Interviewer: The target is an ASCH domain-containing protein: MSNKTFFKNLNERPFNAIVNRQKTIEIRANKNIFSENSINLINEGDFIIFKKMGSDDKLKCTVERKTLYRTVRDLLETEGTQPALSSTNNIEEGIKSIESIGNYKELIAKNGVFAIKLKDVHQI

The starting design is an 86-residue minibinder: DELDEESWLELFEDFDDMVDNYLEKLKKEGIEMSRKEAYEKFSEIFEEALKKVKGGDEKEIKKKFLKSLLQKGLMTPSEVKKFMNQ

Structure prediction before any mutation:
């Protein structure tokens, strides 16, 4: 069975947190989009290559699992704030941060939010 | 505030949507291009915008990026308007 590779950009803080293994959960709103590189098409065993914005730095991760939650609170309570957040361990600050991304609050209310657990992280 | 860096995720997801939009247009025109090739093309232009708006916010970078895509013929004016309003 052939695994797919997905390409995503990250800002420096979350990128470095994944490199340092402090962050093992990537959080993405469910956009209900099924294009080739969409989060919706990611399955267990697939790969994600993250590129750090403004540099050639890349890291490759394996998707351990992908779980859909109804709310950011459910996600953070289940996965933990420490593995999911790069800037805070406070759940209320984490919810505010995630729901402040673009139209994430609206998207999550409509379609939910994914937790993507990452393993076998290494820079390439 | 320190949490503003995560707000850039919207711009990165818009970037992915723009690449997908471009590939869809090419497919309808009967032109095949790998996702890797399109991603690299858009990434070069995005990094140019990032350098030119150094220290600017993501909205200014998005505007510059979209303008560059328009100028290079990778987007139409209606597409620029669409993505500017997302």
């Amino acid at each position: 069975m052939s695994n797919k590779t997905f390409f995503k950009n990250l800002n420096e803080r979350p990128f470095n947190a994944i490199v340092n293994r402090q962050k093992t959960i990537e959080i993405r709103a469910n956009k209900n989009i099924f294009s080739e590189n969409s989060i919706n098409l990611i399955n267990e065993g697939d790969f994600i290559i993250f590129k750090k914005m403004g540099s050639d730095d890349k890291l490759k991760c394996t998707v351990e699992r992908k779980t859909l939650y109804r709310t950011v609170r459910d996600l953070l309570e289940t996965e933990g704030t420490q593995p999911a957040l790069s800037s805070t361990n406070n759940i209320e600050e984490g919810i505010k941060s995630i729901e402040s991304i673009g139209n994430y609050k609206e998207l999550i209310a409509k379609n939910g939010v994914f937790a993507i657990k990452l393993k076998d992280v290494h820079q390439i | 505030d320190e949490l503003d860096e995560e707000s850039w995720l919207e711009l990165f997801e818009d970037f992915d949507d723009m690449v997908d939009n471009y590939l869809e247009k090419l497919k309808k025109e009967g032109i095949e291009m790998s996702r890797k090739e399109a991603y690299e093309k858009f990434s070069e232009i995005f990094e140019e915008a990032l350098k030119k708006v150094k220290g600017g916010d993501e909205k200014e970078i998005k505007k510059k990026f979209l303008k560059s895509l328009l100028q290079k013929g990778l987007m139409t004016p209606s597409e620029v308007k669409k993505f500017m309003n997302q």

How does it sit?

Designer: Its first helix lies along the target's K8 to N11, R28 and I101 to Y104. Its second covers target F7, K51 and M53. All structures and binding effects here are computed estimates that only experiments could confirm.

Interviewer: The first candidate is K36E, in the second helix, where the lysine makes no steady contact. Will it engage the target more strongly?

Designer: Yes, more strongly, by prediction, so it becomes the parent. The glutamate rests against target F7, and binder E40 gains a salt bridge to target K58. Removing a positive charge may suit this lysine-rich face.

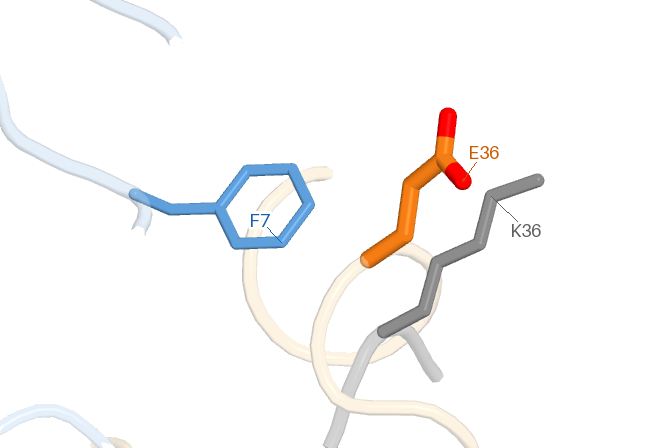
K36E beside target F7, with the old side chain gray, the new one orange and the target blue. Throughout, dashed lines are the polar contacts of just the one model drawn; the text goes by what most predictions agree on, which may be fewer bonds.

Interviewer: Next come D1T, E5V and E13Q. D1 has no steady contact, E5 touches target P14, and E13 pairs with target R28 and K31 and hydrogen-bonds to Y104. Do they affect binding at all?

Designer: Yes, they are predicted to weaken it greatly, leaving no reliable placement. Losing E13's charge is a plausible cause, though it isn't isolated.

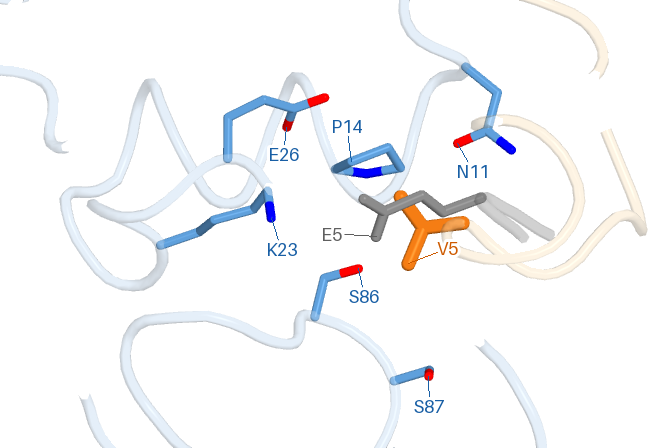
E5V, with target N11, P14, K23, E26, S86 and S87.

Interviewer: Would E5Q, W8N and Y39Q make a weaker binder? E5 touches target P14, W8 touches N11, and Y39 lies across F7 to N9, hydrogen-bonding to N9.

Designer: Yes, a far weaker one in the prediction, again without a trustworthy pose. Trading two aromatic rings for smaller amides probably removes too much packing surface.

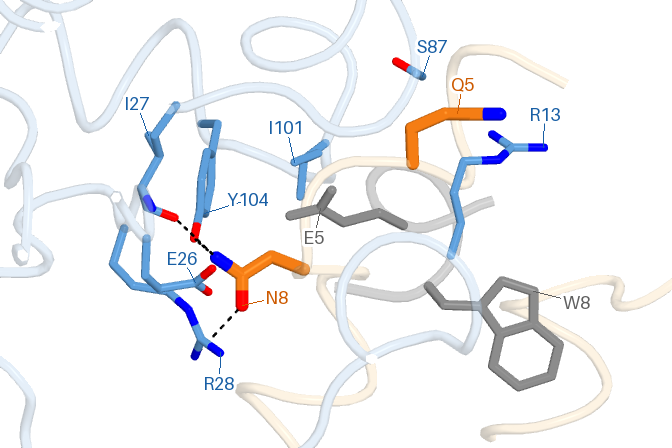
E5Q and W8N, with target R13, E26 to R28, S87, I101 and Y104.

Interviewer: Now R35V with Y39F. R35 touches target F7, E36 and N37, forming a salt bridge with that glutamate, and Y39 has its hydrogen bonds to N9. Will the pair bind more strongly?

Designer: Yes, predicted binding is far stronger, and this is the new parent. V35 keeps the same neighbors without the salt bridge. F39 loses the hydrogen bonds but still covers target F7 to N9 and adds K51, while binder D17 pairs with target K31. The patch seems to prefer nonpolar packing, though neither mutation can be credited alone.

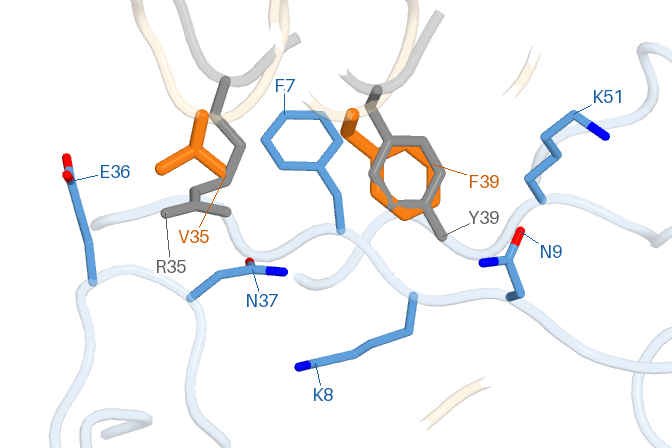
Y39F and R35V, with target F7 to N9, E36, N37 and K51.

Interviewer: Binder E47 forms a salt bridge with target K51 and a hydrogen bond to the G54 backbone. Does E47D do anything?

Designer: Not really; it is predicted to be neutral, so the parent stays. Aspartate keeps both interactions, although it sits near the negative target D56. Either acid apparently reaches.

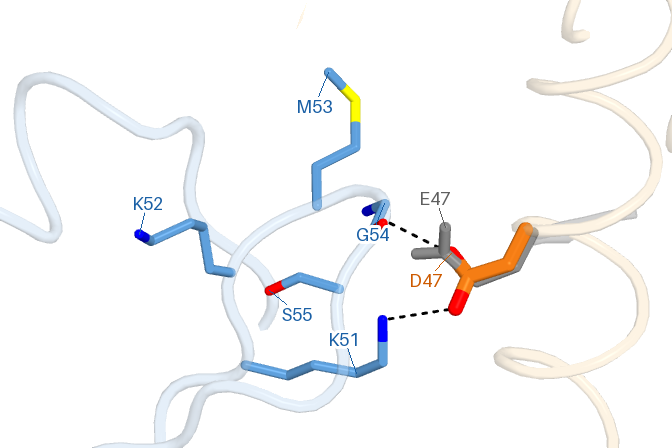
E47D, with target K51 to S55.

Interviewer: Binder F46 rests on target M53. I wonder whether F46Y weakens binding.

Designer: Yes, modelled binding is far weaker. Tyrosine still touches M53, but binder W8 and L50 lose hold of it. The added hydroxyl probably disrupts the nonpolar cluster around that methionine.

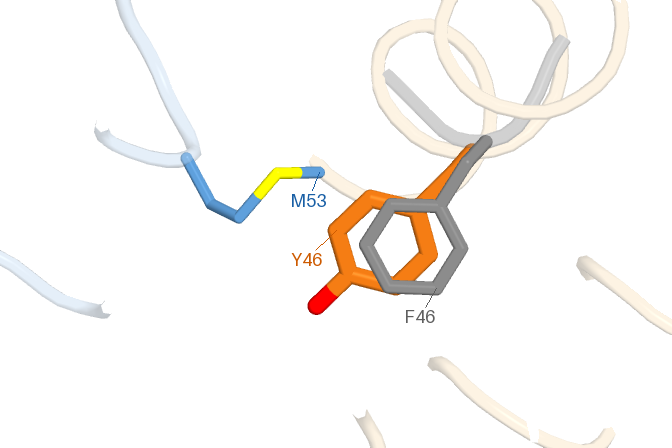
F46Y beside target M53.

Interviewer: Take E5W with W8Q. In this parent E5 hydrogen-bonds to target N11, and W8 touches N11 and M53. Will they strengthen the grip?

Designer: No, the predicted grip is weaker. W5 makes a backbone hydrogen bond with N11, but Q8 only grazes N11 and leaves M53. A ring at position 5 apparently can't replace the packing at position 8.

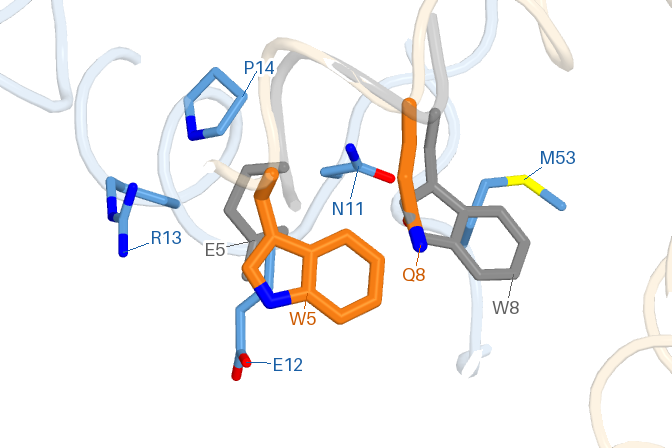
E5W and W8Q, with target N11 to P14 and M53.

Interviewer: Next are D4F, E6Q and E13N. D4 brushes target N11, E6 hydrogen-bonds to S97 and touches I101, and E13 holds R28, K31 and Y104. Any effect?

Designer: Yes, computed binding weakens. F4 finds no steady partner, Q6 hardly reaches S97 or I101, and N13 keeps only a hydrogen bond to K31. A short, neutral amide can't form E13's salt bridges, which may explain part of the loss.

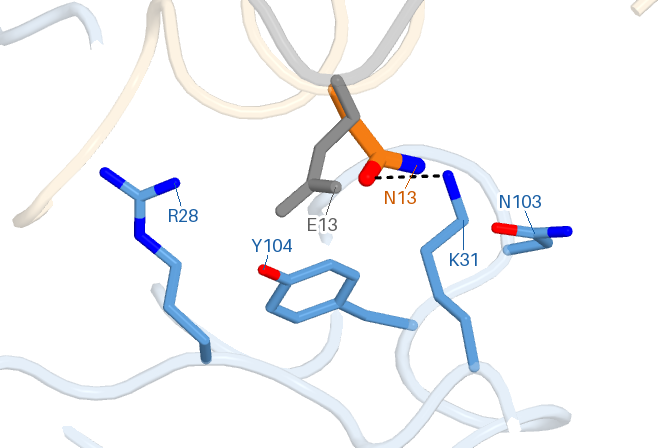
E13N, with target R28, K31, N103 and Y104.

Interviewer: Might W8L, D16E and S34T make it weaker? W8 touches target N11 and M53, D16 pairs with K8, and S34 has no steady contact.

Designer: Not weaker, just equivalent in the prediction, so they aren't kept. Leucine preserves both of the tryptophan's contacts, E16 pairs with K8 and R28, and T34 stays free. Position 8 seems to need hydrophobic bulk more than a ring.

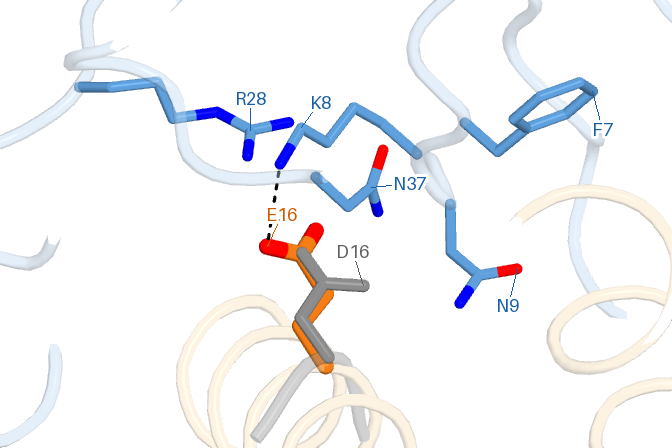
D16E, with target F7 to N9, R28 and N37.

Interviewer: Binder D20 hydrogen-bonds to target S35. Will D20F engage more strongly?

Designer: No, about as strongly, by prediction, and the parent stands. The ring lies against target S35 and E36, perhaps trading the hydrogen bond for packing of similar worth.

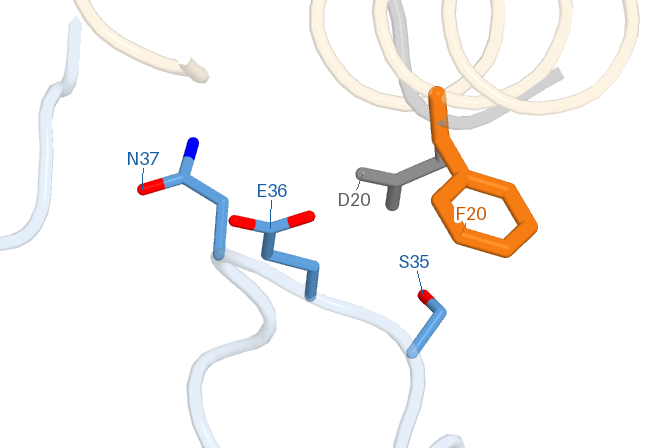
D20F, with target S35, E36 and N37.

Interviewer: Now L3I, L9R and E58A. L3 touches target S97, L9 sits against R28, I101 and Y104, and binder E58 has no steady contact. Do they change anything?

Designer: Yes, they strengthen predicted binding and give a new parent. I3 and A58 make no steady contact. R9 still lies against R28 and I101 and now hydrogen-bonds to Y104, while binder E5 pairs with target R13 and E6 settles against S97 and S100. These gains may outweigh having two arginines close together, but R9's own share is unknown.

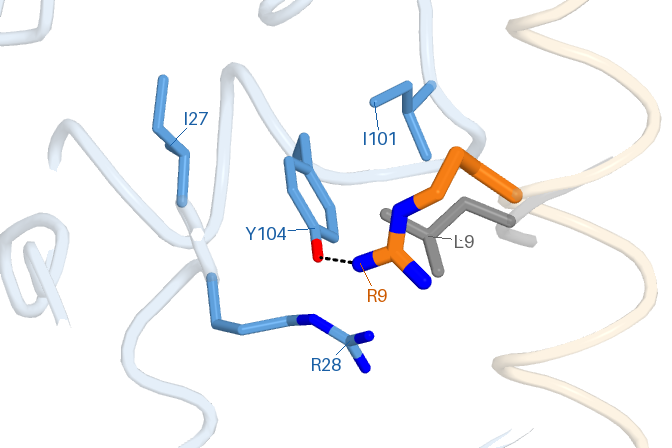
L9R, with target I27, R28, I101 and Y104.

Interviewer: Would F39T, E40N and S43E weaken it? F39 covers target F7 to N9 and K51, E40 pairs with K58, and S43 touches K51.

Designer: Yes, it is expected to bind more weakly. T39 only skims N9, and N40 loses K58. E43 gains a salt bridge to K51 and a hydrogen bond to the G54 backbone, apparently too little to offset the lost ring and charge pair.

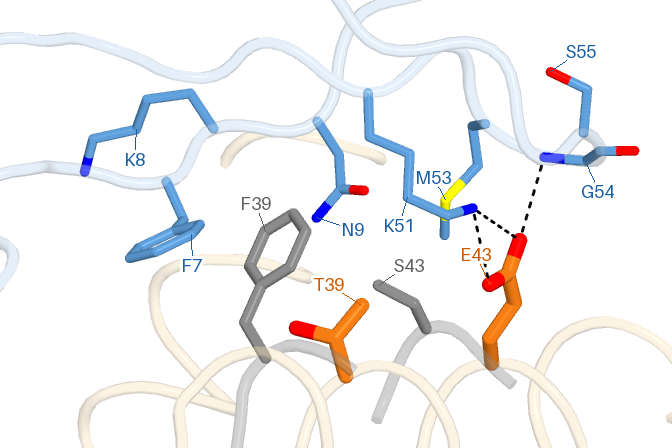
S43E and F39T, with target F7 to N9, K51 and M53 to S55.

Interviewer: Consider E13S, F15L and E47G. E13 holds target K31 and Y104, F15 brushes N9, and E47 holds K51, M53 and G54. Will binding be stronger?

Designer: No, predicted binding is far weaker, with no dependable pose. Each helix loses an acid that paired with a target lysine, and glycine may also loosen the second helix.

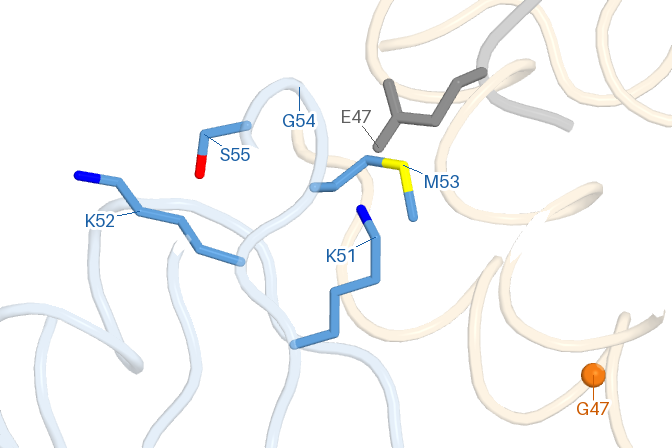
E47G laid onto the parent's pose, with target K51 to S55.

Interviewer: Binder F12 lies against target N9, L10, N11 and M53. Does F12A matter?

Designer: Yes, it weakens modelled binding. Alanine keeps only M53, and binder E47 and L50 lose contact with that methionine. As a lone mutation, it suggests the ring both fills this surface and supports the packing nearby.

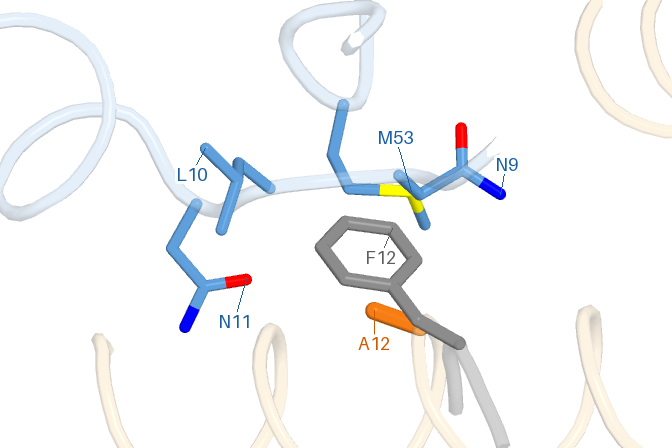
F12A, with target N9, L10, N11 and M53.

Interviewer: Is N21D with E47D a weaker binder? N21 has no steady contact, and E47 holds target K51, M53 and G54.

Designer: Not weaker, just equivalent as computed, so the parent remains. D21 stays free, and D47 again keeps K51 and G54. Charge seems to matter more than length there.

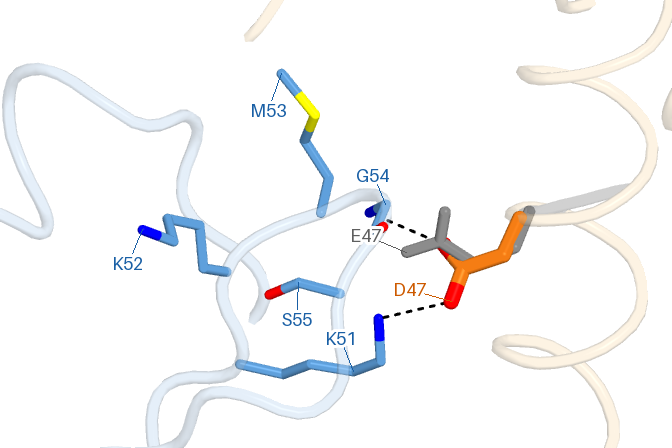
E47D, with target K51 to S55.

Interviewer: Then E6D, E10G and D16E. E6 hydrogen-bonds to target S97 and touches S100 and I101, E10 rests on G102, and D16 pairs with K8. Will they tighten binding?

Designer: No, the prediction is far weaker. D6 keeps only I101, G10 hardly meets the target, and binder W8 loses N11 and M53. E16 pairs with K8 and R28, as it did in a neutral candidate, so the shortened side chain at 6 and the helix-loosening glycine are likelier causes.

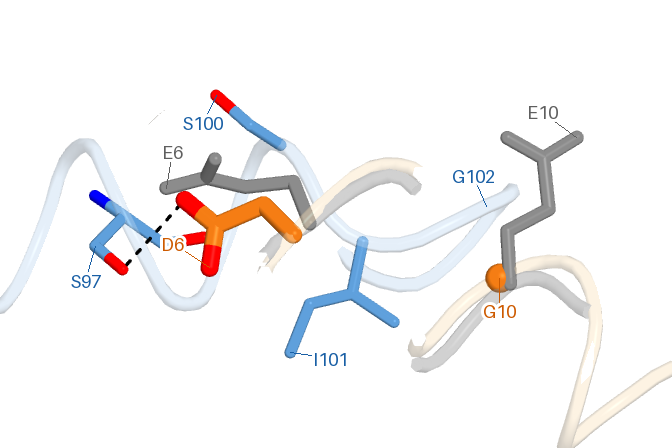
E6D and E10G, with target S97, S100, I101 and G102.

Interviewer: What about F12Y, E13H and F46G? F12 covers target N9 to N11 and M53, E13 holds K31 and Y104, and F46 rests on M53. Do they affect binding?

Designer: Yes, they greatly weaken it in the model. Y12 keeps only N11, and G46 loses M53. H13 touches I101 and G102 and makes a backbone hydrogen bond with K31, but the salt bridge is gone. Losing packing and charge pairing together probably explains the drop.

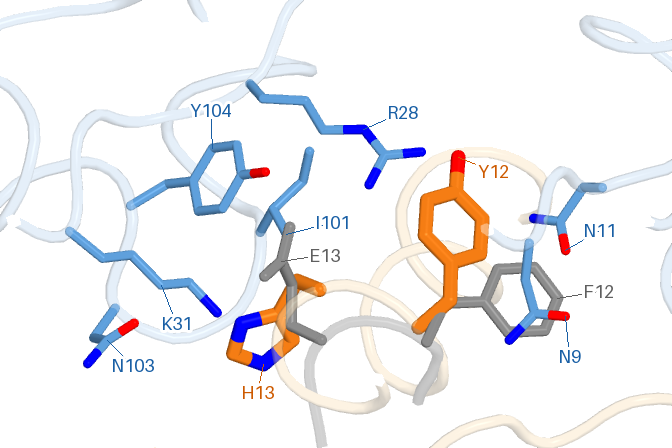
E13H and F12Y, with target N9, N11, R28, K31, I101, N103 and Y104.

Interviewer: Which design comes out best overall?

Designer: The one carrying L3I, L9R, R35V, K36E, Y39F and E58A. It is predicted to bind far more strongly than the start, with a confidently modelled interface.

Its sequence is: DEIDEESWRELFEDFDDMVDNYLEKLKKEGIEMSVEEAFEKFSEIFEEALKKVKGGDAKEIKKKFLKSLLQKGLMTPSEVKKFMNQ

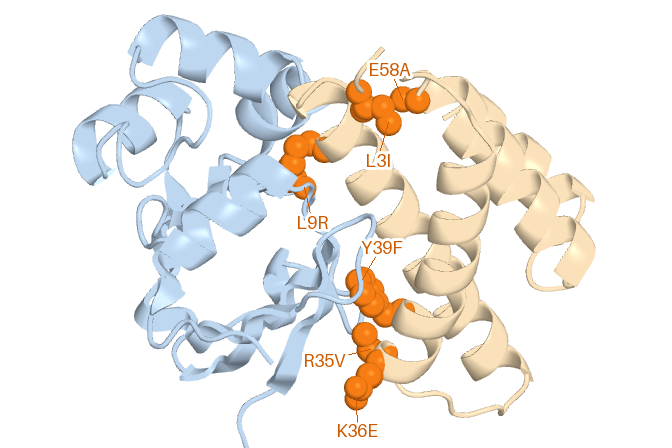
The final complex, with the target pale blue, the binder pale orange and the mutated side chains as orange spheres.

Interviewer: So what does this target want from a binder?

Designer: The predictions favor a hydrophobic center. Binder F12, F46, L50 and a tryptophan or leucine at 8 gather around target M53, while V35 and F39 cover the area around target F7.

Around that center they favor acids facing the target's positive side chains: binder E13 and D17 for K31, either acid at 16 for K8 and at 47 for K51, E40 for K58, and E5 for R13. They also favor E6 reaching target S97 and accommodate R9 beside target Y104. Position 20 tolerates a ring.

They disfavor shrinking F12, adding a hydroxyl at 46, and putting small polar residues at 8 or 39. Every candidate that replaces E13 or puts glycine in an interface helix also fares worse, though those lessons, like those at 8 and 39, come from combined mutations.